# Shaping a Helical Minibinder Against Restriction Endonuclease Subunit R

A tyrosine sits among phenylalanines on the β-strands of restriction endonuclease subunit R from Bacteroidia. These aromatic rings, a neighboring helix and the surrounding loops form the site addressed here by a 69-residue minibinder.

Target sequence: MHILNLPEFSFRMRNEKGQTMIFDEFRKKWIVNTPEEWVRQNMVKYLNLHKGYPSTLMSLEKRVLVNGLSQRYDLLVRDRSGKPLMIAEFKAPGVGIDQSVVDQAIRYNNMLHAPYILISNGLNHFAFHLEMTAGSYSFLNDIPVFENLK

Starting binder: MDELEAVLARADSGNYNDRDFPAILDFLLEQLQDNADELTEEELARIKDLVGRLIFLYMVKEREERERQ

Predicted structure:
């Protein structure tokens, strides 16, 4: 497993037919543990256990039809009223975060209008908050705790 | 770094166009990922501010192009 810039977490792991499997505690199923999945699993645990994101408000790898077009996100965080708060995009640790990754996150957020975007490859974590009055995304110094999301 | 200061000066003056956004953003993101420990706190803050502004401009451009289609 790649060493990430995150606290260490315990996972249920097994080998099945030569593939390393990880148990997704949020979706309650065994998943092939690719490098990108490793980042996703660690990031979701981090958000839940260290940043206070409720598991019931996080949705993983869902497809949604909007105006007949399929949109897919890695992680969507909603507030307690059901409104989108944050979308997240996860990449494998060997993948640099560049303009194309940022563009992908913007495109997925186009119909959801979540005020926060998180992009991570497990080594670098970039969190942004939309500041409409300033005409900018604020680049946050750290991944925000859930109770500070507006 | 002469390249970093040139990019920052160009961005501060507003002397860039839409075709430059990807390359500028790539360069700045690379600095944050590969060279962060060689940057001053002031340089980090300037880079982060510029990244936030470029991402917002890119969002606006993408929305405008989508609406035209």
């Amino acid at each position: 497993m790649h060493i990430l810039n995150l606290p260490e977490f315990s996972f249920r792991m097994r080998n099945e037919k030569g593939q390393t499997m990880i148990f997704d505690e949020f979706r309650k199923k065994w998943i092939v543990n690719t490098p990108e999945e490793w980042v996703r699993q660690n990031m979701v645990k981090y958000l839940n256990l260290h940043k206070g994101y409720p598991s019931t408000l996080m949705s993983l790898e869902k497809r949604v039809l909007v105006n007949g077009l399929s949109q897919r996100y890695d992680l969507l965080v909603r507030d307690r009223s059901g409104k989108p708060l944050m979308i997240a995009e996860f990449k494998a640790p060997g993948v640099g975060i560049d303009q194309s990754v940022v563009d992908q996150a913007i495109r997925y957020n186009n119909m959801l209008h979540a005020p926060y975007i998180l992009i991570s490859n497990g080594l670098n974590h970039f969190a942004f908050h939309l500041e409409m009055t300033a005409g900018s995304y604020s680049f946050l110094n750290d991944i925000p705790v859930f109770e500070n999301l507006k | 770094m002469d390249e970093l200061e040139a990019v920052l000066a160009r961005a501060d003056s507003g002397n860039y166009n839409d075709r430059d956004f990807p390359a500028i953003l790539d360069f700045l993101l690379e600095q944050l990922q590969d060279n962060a420990d060689e940057l001053t706190e002031e340089e980090l803050a300037r880079i982060k501010d510029l990244v936030g502004r470029l991402i917002f401009l890119y969002m606006v451009k993408e929305r405008e192009e989508r609406e035209r289609q």

All structures and binding changes are computed predictions, and none is measured. The binder meets the site with its second helix (including residues 22–33) and its third (including 48–63). Below, residues numbered under 70 belong to the binder and those above 90 to the target. Each design is made from, and compared with, the best so far, called the parent.

## 1. Asp26His+Phe56Tyr

On the binder, Asp26 hydrogen-bonds to the backbone of target Gln99 but lies near the like charge of Asp98. Phe56 rests against target Leu130, Gly135, Ser136 and Tyr137. The short verdict is that binding is predicted to be worse, so the starting design remains the parent.

Tyr56 keeps the same neighbors, while His26 only grazes Asp98 and Gln99. The lost hydrogen bond may be the cost, although the added hydroxyl at 56 could also contribute.

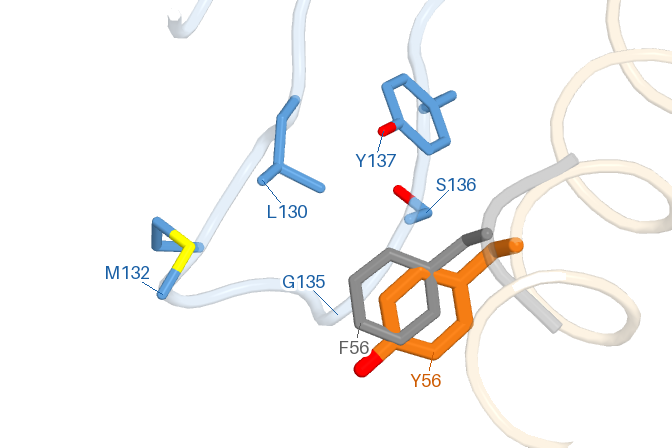
Phe56Tyr beside target Leu130, Met132 and Tyr137, with the old side chain gray, the new one orange and target residues blue. Only one of the repeated predictions is pictured each time, with dashes for its possible hydrogen bonds; the discussion ignores those that don't recur across predictions.

## 2. Asp26Ser+Asn35His+Ile55Val

Asp26 changes again, along with Asn35, which has no lasting target contact, and Ile55, which lies against Val102, Ile106, Phe128 and Tyr137. As long as these substitutions are included, the binder is predicted to outbind its parent. It becomes the new parent.

Ser26 keeps the backbone hydrogen bond without placing a negative charge beside Asp98, a plausible advantage. His35 stays clear of the target. The smaller Val55 touches Val102, Phe128 and Leu130, while Met59 and Val60 gain contact with Met132. No single substitution can be credited.

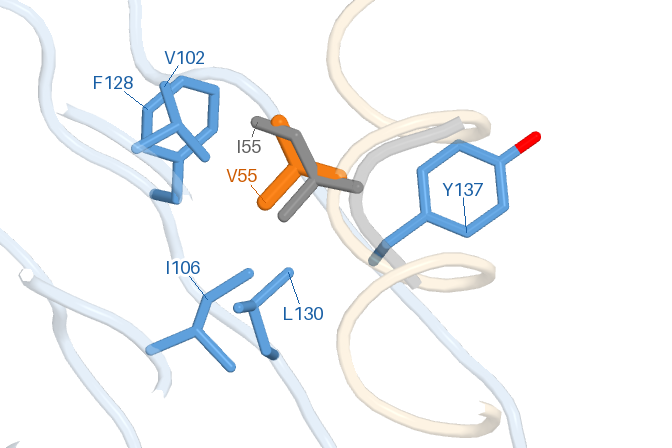
Ile55Val among target Val102, Ile106, Phe128, Leu130 and Tyr137.

## 3. Leu29Lys+Leu32Ser

Both of these helix 2 leucines touch target Phe126, with Leu29 also reaching Ile97 and Asp98, and Leu32 reaching Phe139. This variant's predicted affinity falls far below the parent's.

No reliable binding arrangement emerges. A charged lysine and a small polar serine are probably poor covers for the aromatic surface that the leucines bury.

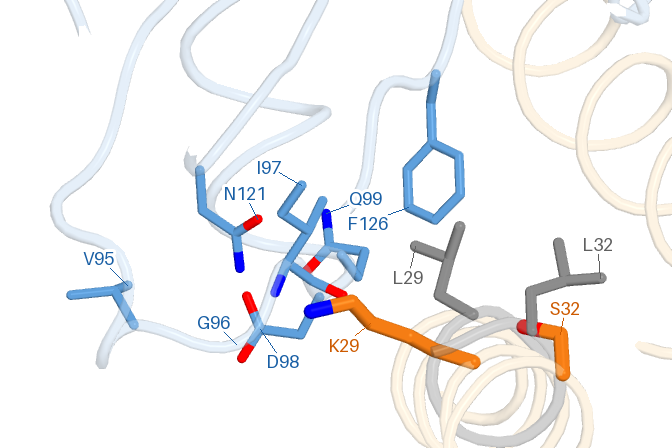
Leu29Lys+Leu32Ser laid onto the parent's pose, near target Ile97, Asp98 and Phe126.

## 4. Asp49Glu+Val51Phe+Tyr58Arg

Asp49 brushes target Tyr137, and Val51 sits against Phe128 and Phe139. Tyr58 hydrogen-bonds to Gln99 and touches Asp103 and Ile106. Once these substitutions are made, the binder is expected to grip more loosely than the parent.

Glu49 gains a hydrogen bond to Tyr137 and Phe51 reaches Phe126, but Arg58 retains only Ile106. Ser26 loses its hydrogen bond, and Val55 trades Val102 for Ile106. The bulkier ring at 51 may disturb the seating of the helices.

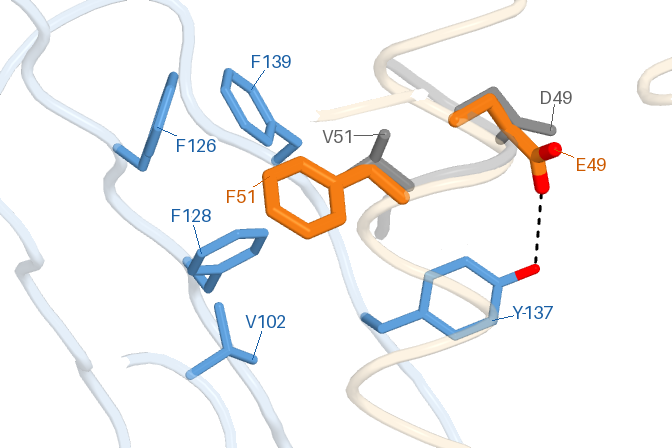
Val51Phe and Asp49Glu near target Phe126, Phe128, Tyr137 and Phe139.

## 5. Ser26Ala+Phe56Trp

Ser26 supplies the hydrogen bond to the Gln99 backbone, and Phe56 now lies among target Leu130, Met132, Gly135 and Tyr137. Checked in silico, the pair looks like a large downgrade.

Ala26 has no hydroxyl with which to keep that bond. Trp56 touches Gly135, Ser136 and Tyr137 but gives up Leu130 and Met132, suggesting that its larger ring fits poorly. Met59 also leaves Leu130. Either substitution could be responsible.

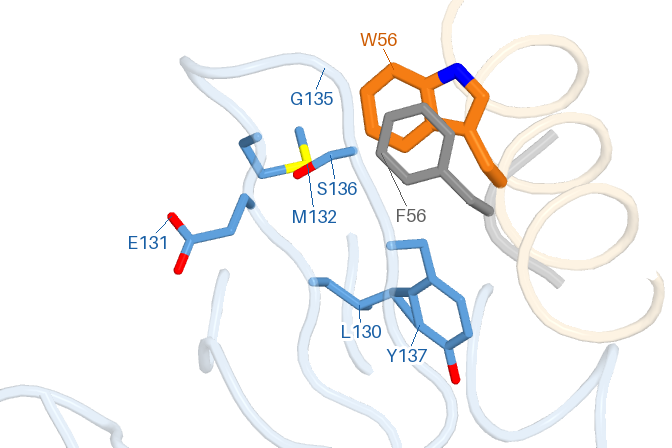
Phe56Trp beside target Leu130, Met132, Gly135, Ser136 and Tyr137.

## 6. Pro22Lys+Gln33Met+Glu62Gly

Pro22 touches target Gln99, and Glu62 lies against Ile106, close to the acidic Asp103. Gln33 hydrogen-bonds to the Ile97 backbone while contacting Asn124 and Phe126. After these substitutions, the binder shows a large predicted loss of affinity relative to the parent.

Lys22 still touches Gln99, whereas Gly62 leaves the interface. Met33 keeps Ile97 and Phe126 as neighbors but lacks the amide for the hydrogen bond, and Ser26 loses its bond too. Helix 2 may depend on these polar attachments.

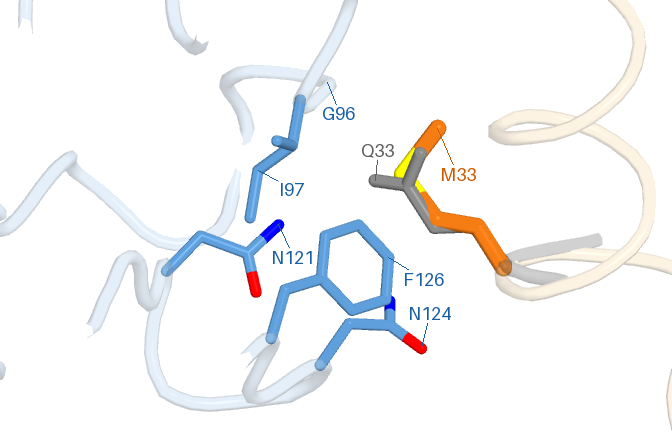
Gln33Met near target Ile97, Asn124 and Phe126.

## 7. Leu32Asn+Gln33Lys+Glu62Met

Leu32 bridges target Phe126 and Phe139, Gln33 bonds to the Ile97 backbone, and Glu62 touches Ile106. In short, this design is predicted to bind far worse than the parent.

The prediction yields no dependable complex, so new contacts cannot be assigned. Asparagine is polar where leucine meets aromatic rings, and lysine replaces a neutral amide with a charge. Both are plausible liabilities, while the effect of Met62 is unknown.

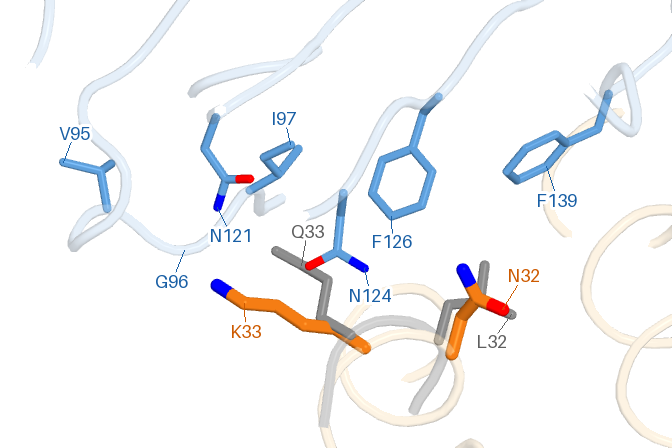
Gln33Lys and Leu32Asn laid onto the parent's pose, near target Ile97, Phe126 and Phe139.

## 8. Gln33Met+Met59Gln

The Gln33 amide bonds to target Ile97, while Met59 nestles among Ile106, Leu130 and Met132. With this pair included, the binder is expected to underperform the parent by a wide margin.

Met33 moves toward Ile119, Ser120 and Asn121. Gln59 hydrogen-bonds to Asn109, Asn110 and Tyr137 but leaves Leu130 and Met132, and Leu29 loses Phe126. The new polar contacts apparently do not repay the loss of the original fit.

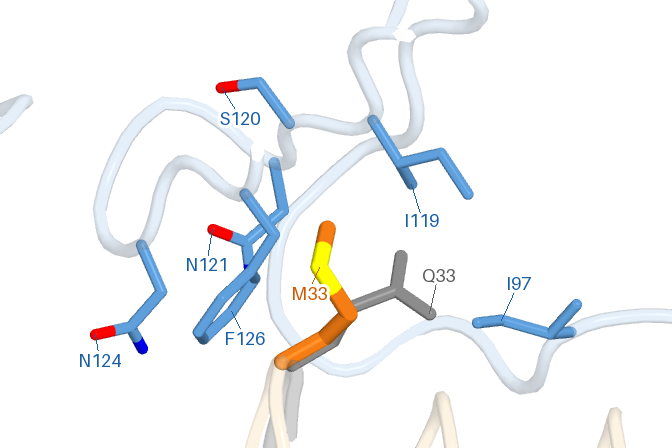
Gln33Met near target Ile97, Asn121, Asn124 and Phe126, with the old binder laid onto the new pose.

## 9. Gly52Arg+Arg53Lys+Phe56Met

These helix 3 positions face the strands. Gly52 skims target Phe128, Tyr137 and Phe139, Arg53 leans on Tyr137, and Phe56 reaches Leu130 and Met132. The variant's computed affinity is greatly decreased relative to the parent.

The binder shifts position. Arg52 reaches Phe126 and Asn141, Lys53 moves to Phe139, and Met56 spreads toward Phe128 and His129. Leu25 and Ser26 both lose their hold on Gln99. Arginine may simply be too large for the space over glycine.

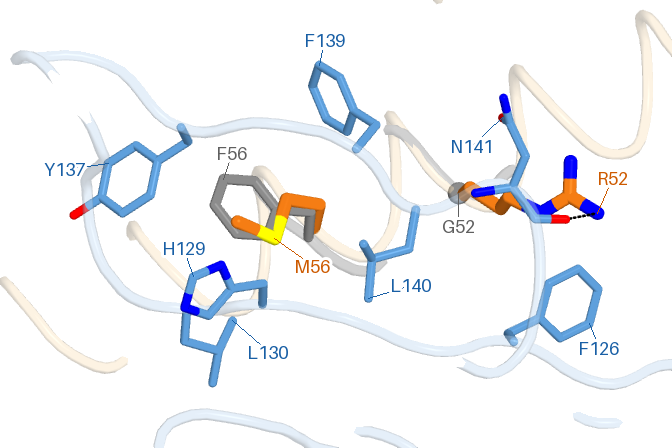
Phe56Met and Gly52Arg near target Phe126, Leu130, Tyr137 and Asn141, with the old binder laid onto the new pose.

## 10. Pro22Gly+Tyr58Ser

Both positions face the target helix, where Pro22 touches Gln99, and Tyr58 bonds to Gln99 and contacts Asp103 and Ile106. Once both are replaced, the binder is predicted to grip more tightly than the parent, and it takes over that role.

Gly22 and Ser58 make only glancing contact, and Glu62 no longer sits near Asp103. Relief of crowding or charge repulsion may help, but the contacts do not clearly explain the gain.

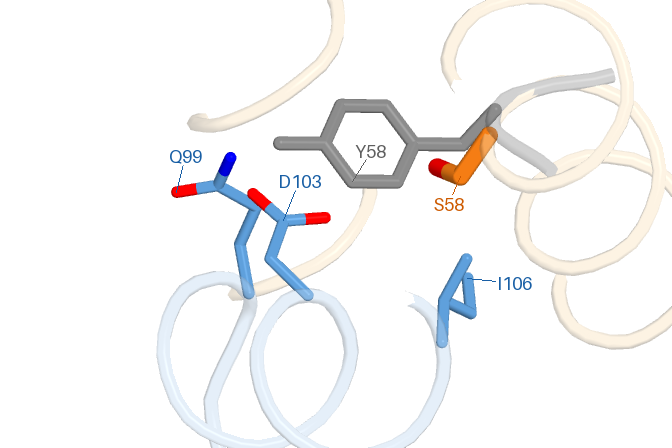
Tyr58Ser opposite target Gln99, Asp103 and Ile106.

## 11. Gly52Ala+Glu62Arg

Gly52 lies lightly over the target strands, and Glu62 touches Ile106. In silico, this pair looks like a wash, and the parent is retained.

The Ala52 methyl group meets Ser138 and Phe139, Arg62 touches Ile106 and Arg107, and Arg66 reaches Met111. These additions may be minor, or placing arginine beside the target's own arginine may offset a benefit.

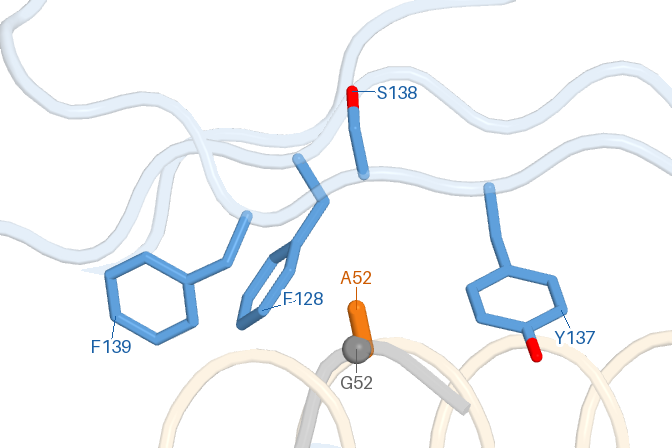
Gly52Ala beside target Phe128, Tyr137, Ser138 and Phe139.

## 12. Ser26Met+Gln33Lys+Ser58Leu

Ser26 and Gln33 bond to the target backbone at Gln99 and Ile97, respectively, while Ser58 hardly reaches Asp103 and Ile106. After these substitutions, predicted affinity drops far below the parent's.

No credible docking is found. Replacing both hydrogen-bonding residues of helix 2 is a likely cause, though added bulk at 58 may play a part.

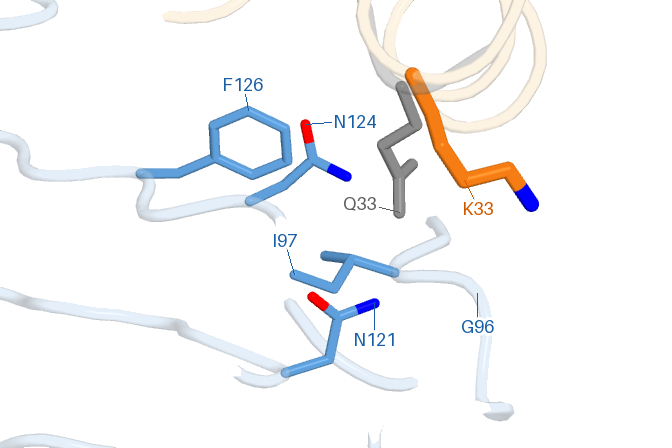
Gln33Lys laid onto the parent's pose, near target Ile97, Asn124 and Phe126.

## 13. Leu28Phe+Ser58Tyr+Glu62Arg

Leu28 makes no regular contact with the target, Ser58 grazes its helix, and Glu62 rests on Ile106. In brief, this design is predicted to bind more weakly than the parent.

Phe28 stays out of the interface. Tyr58 recovers its hydrogen bond to Gln99, and Arg62 forms a salt bridge with Asp103 but lies near the positive Arg107. Since Arg62 appears in the neutral design 11, suspicion falls more on the new rings. Added contacts alone do not ensure a better prediction.

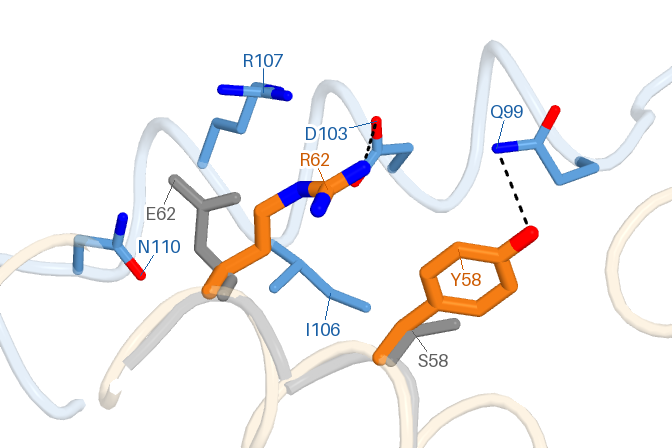
Glu62Arg and Ser58Tyr opposite target Gln99, Asp103, Ile106 and Arg107.

## 14. Asp20Glu+Phe21Leu+Gly52Ala

Asp20 and Phe21 have no persistent target contacts, and Gly52 skims the strands. Provided these substitutions are included, the binder is expected to outbind the parent. This design is carried forward.

Glu20 and Leu21 remain outside the interface. Ala52 fits against Phe128, Ser138 and Phe139, and Arg53 gains a hydrogen bond to Tyr137. Alanine may fill a small gap and steady the helix, but it brings no net gain in design 11, so the other substitutions may matter indirectly.

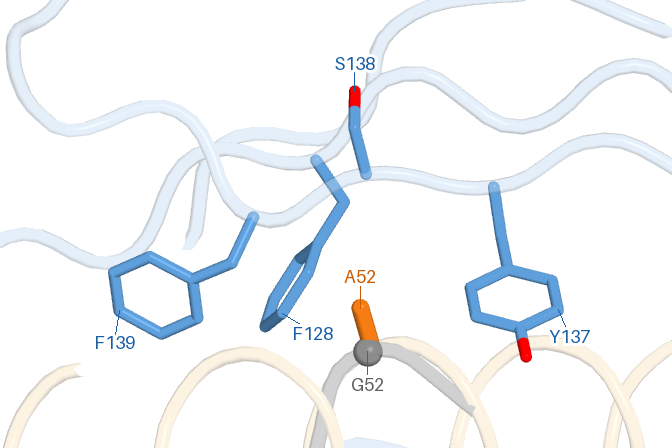
Gly52Ala against target Phe128, Ser138 and Phe139, near Tyr137.

## 15. Leu50Ser+Arg53Ala+Glu62Arg

Leu50 is outside the interface, Arg53 bonds to and leans on target Tyr137, and Glu62 touches Ile106. The variant's modelled affinity roughly matches that of the parent, which stays.

Ser50 makes no contact, and Ala53 still touches Tyr137 without the hydrogen bond. Arg62 again lies beside Arg107, while Lys48 loses a hydrogen bond to Asn141. These peripheral interactions seem to count for little, or to cancel.

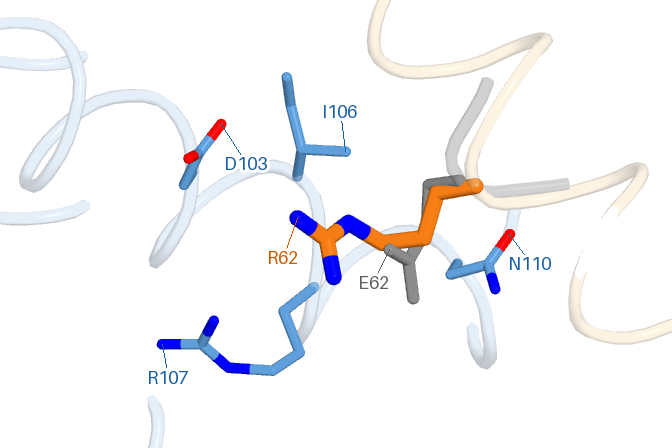
Glu62Arg near target Asp103, Ile106, Arg107 and Asn110.

## 16. Asp12Glu+Asp49Asn+Arg53Ala

Asp12, in helix 1, does not engage the target. Asp49 brushes Tyr137, and Arg53 hydrogen-bonds to it. With these substitutions made, the binder is predicted to grip about as tightly as the parent, which is kept.

Glu12 and Asn49 behave like their predecessors, and Ala53 stays against Tyr137. Together with design 15, this suggests that the Arg53 hydrogen bond is dispensable.

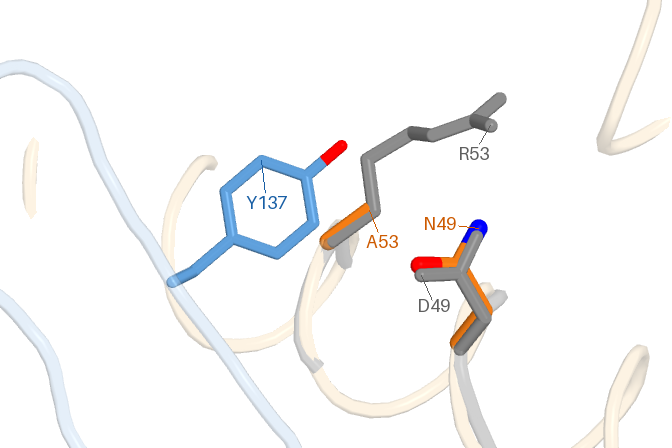
Arg53Ala and Asp49Asn beside target Tyr137.

## 17. Leu32Asn+Gln33Lys+Arg53Met

Leu32 covers target Phe126 and Phe139, Gln33 bonds to Ile97, and Arg53 engages Tyr137. Examined in silico, the combination looks like a severe downgrade.

As in design 7, no trustworthy complex forms. Because position 53 tolerates alanine, the shared Leu32Asn+Gln33Lys pair is the likelier cause.

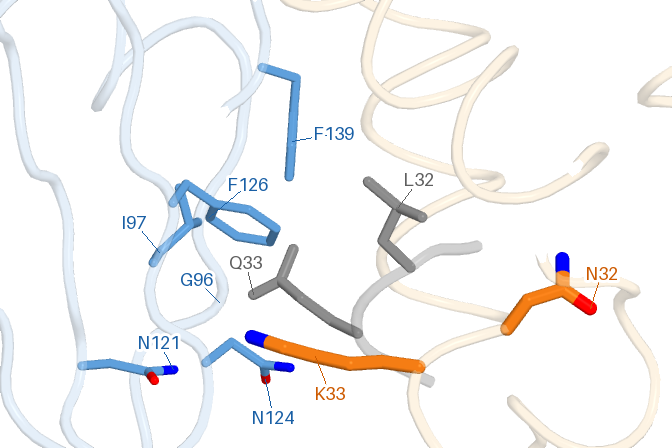
Gln33Lys and Leu32Asn laid onto the parent's pose, near target Ile97, Asn124, Phe126 and Phe139.

## 18. Ser26Leu+Gln33His

Ser26 and Gln33 tie helix 2 to the target backbone at Gln99 and Ile97. After this pair of substitutions, the binder shows a large computed loss of affinity, and the parent stands.

Leu26 rests against Asp98 with no hydrogen bond. His33 bonds to Asn121 and touches Asn124, but leaves Ile97 and Phe126. A hydrogen bond to a different partner apparently cannot replace the original pair.

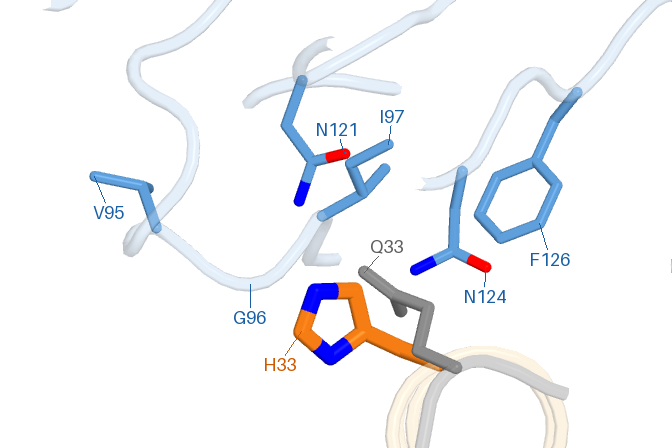
Gln33His near target Ile97, Asn121, Asn124 and Phe126.

## What the target wants from a binder

The best overall is design 14, which has a confidently modelled interface and is predicted to bind far better than the start. It carries Asp20Glu+Phe21Leu+Pro22Gly+Asp26Ser+Asn35His+Gly52Ala+Ile55Val+Tyr58Ser.

Final binder: MDELEAVLARADSGNYNDRELGAILSFLLEQLQDHADELTEEELARIKDLVARLVFLSMVKEREERERQ

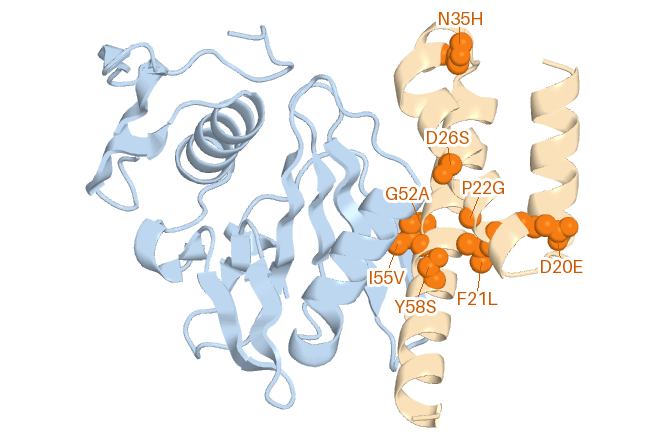
The final complex, with the target pale blue, the binder pale orange and side chains that differ from the start as orange spheres.

Every design combines substitutions, so preferences at individual positions remain inferences. On helix 2, the predictions favor a small, neutral hydrogen-bonding residue, Ser26, at the target's Gln99 backbone, and the amide of Gln33 at the Ile97 backbone. Around these they favor nonpolar cover, with Leu25 on Val102, Leu29 on Phe126, and Leu32 on Phe126 and Phe139.

On helix 3, they favor compact nonpolar residues, Val51, Ala52 and Val55, over target Phe128 and its neighbors, with Phe56 and Met59 against Leu130 and Met132. Small residues suit positions 22 and 58 opposite the target helix, while 49, 53 and 62 appear more permissive.

The predictions disfavor polar or charged replacements for Leu29, Leu32 and Met59, large side chains at 26, 51, 52 and 58, and every replacement tried for Gln33 or Phe56, even when the variant gains contacts elsewhere.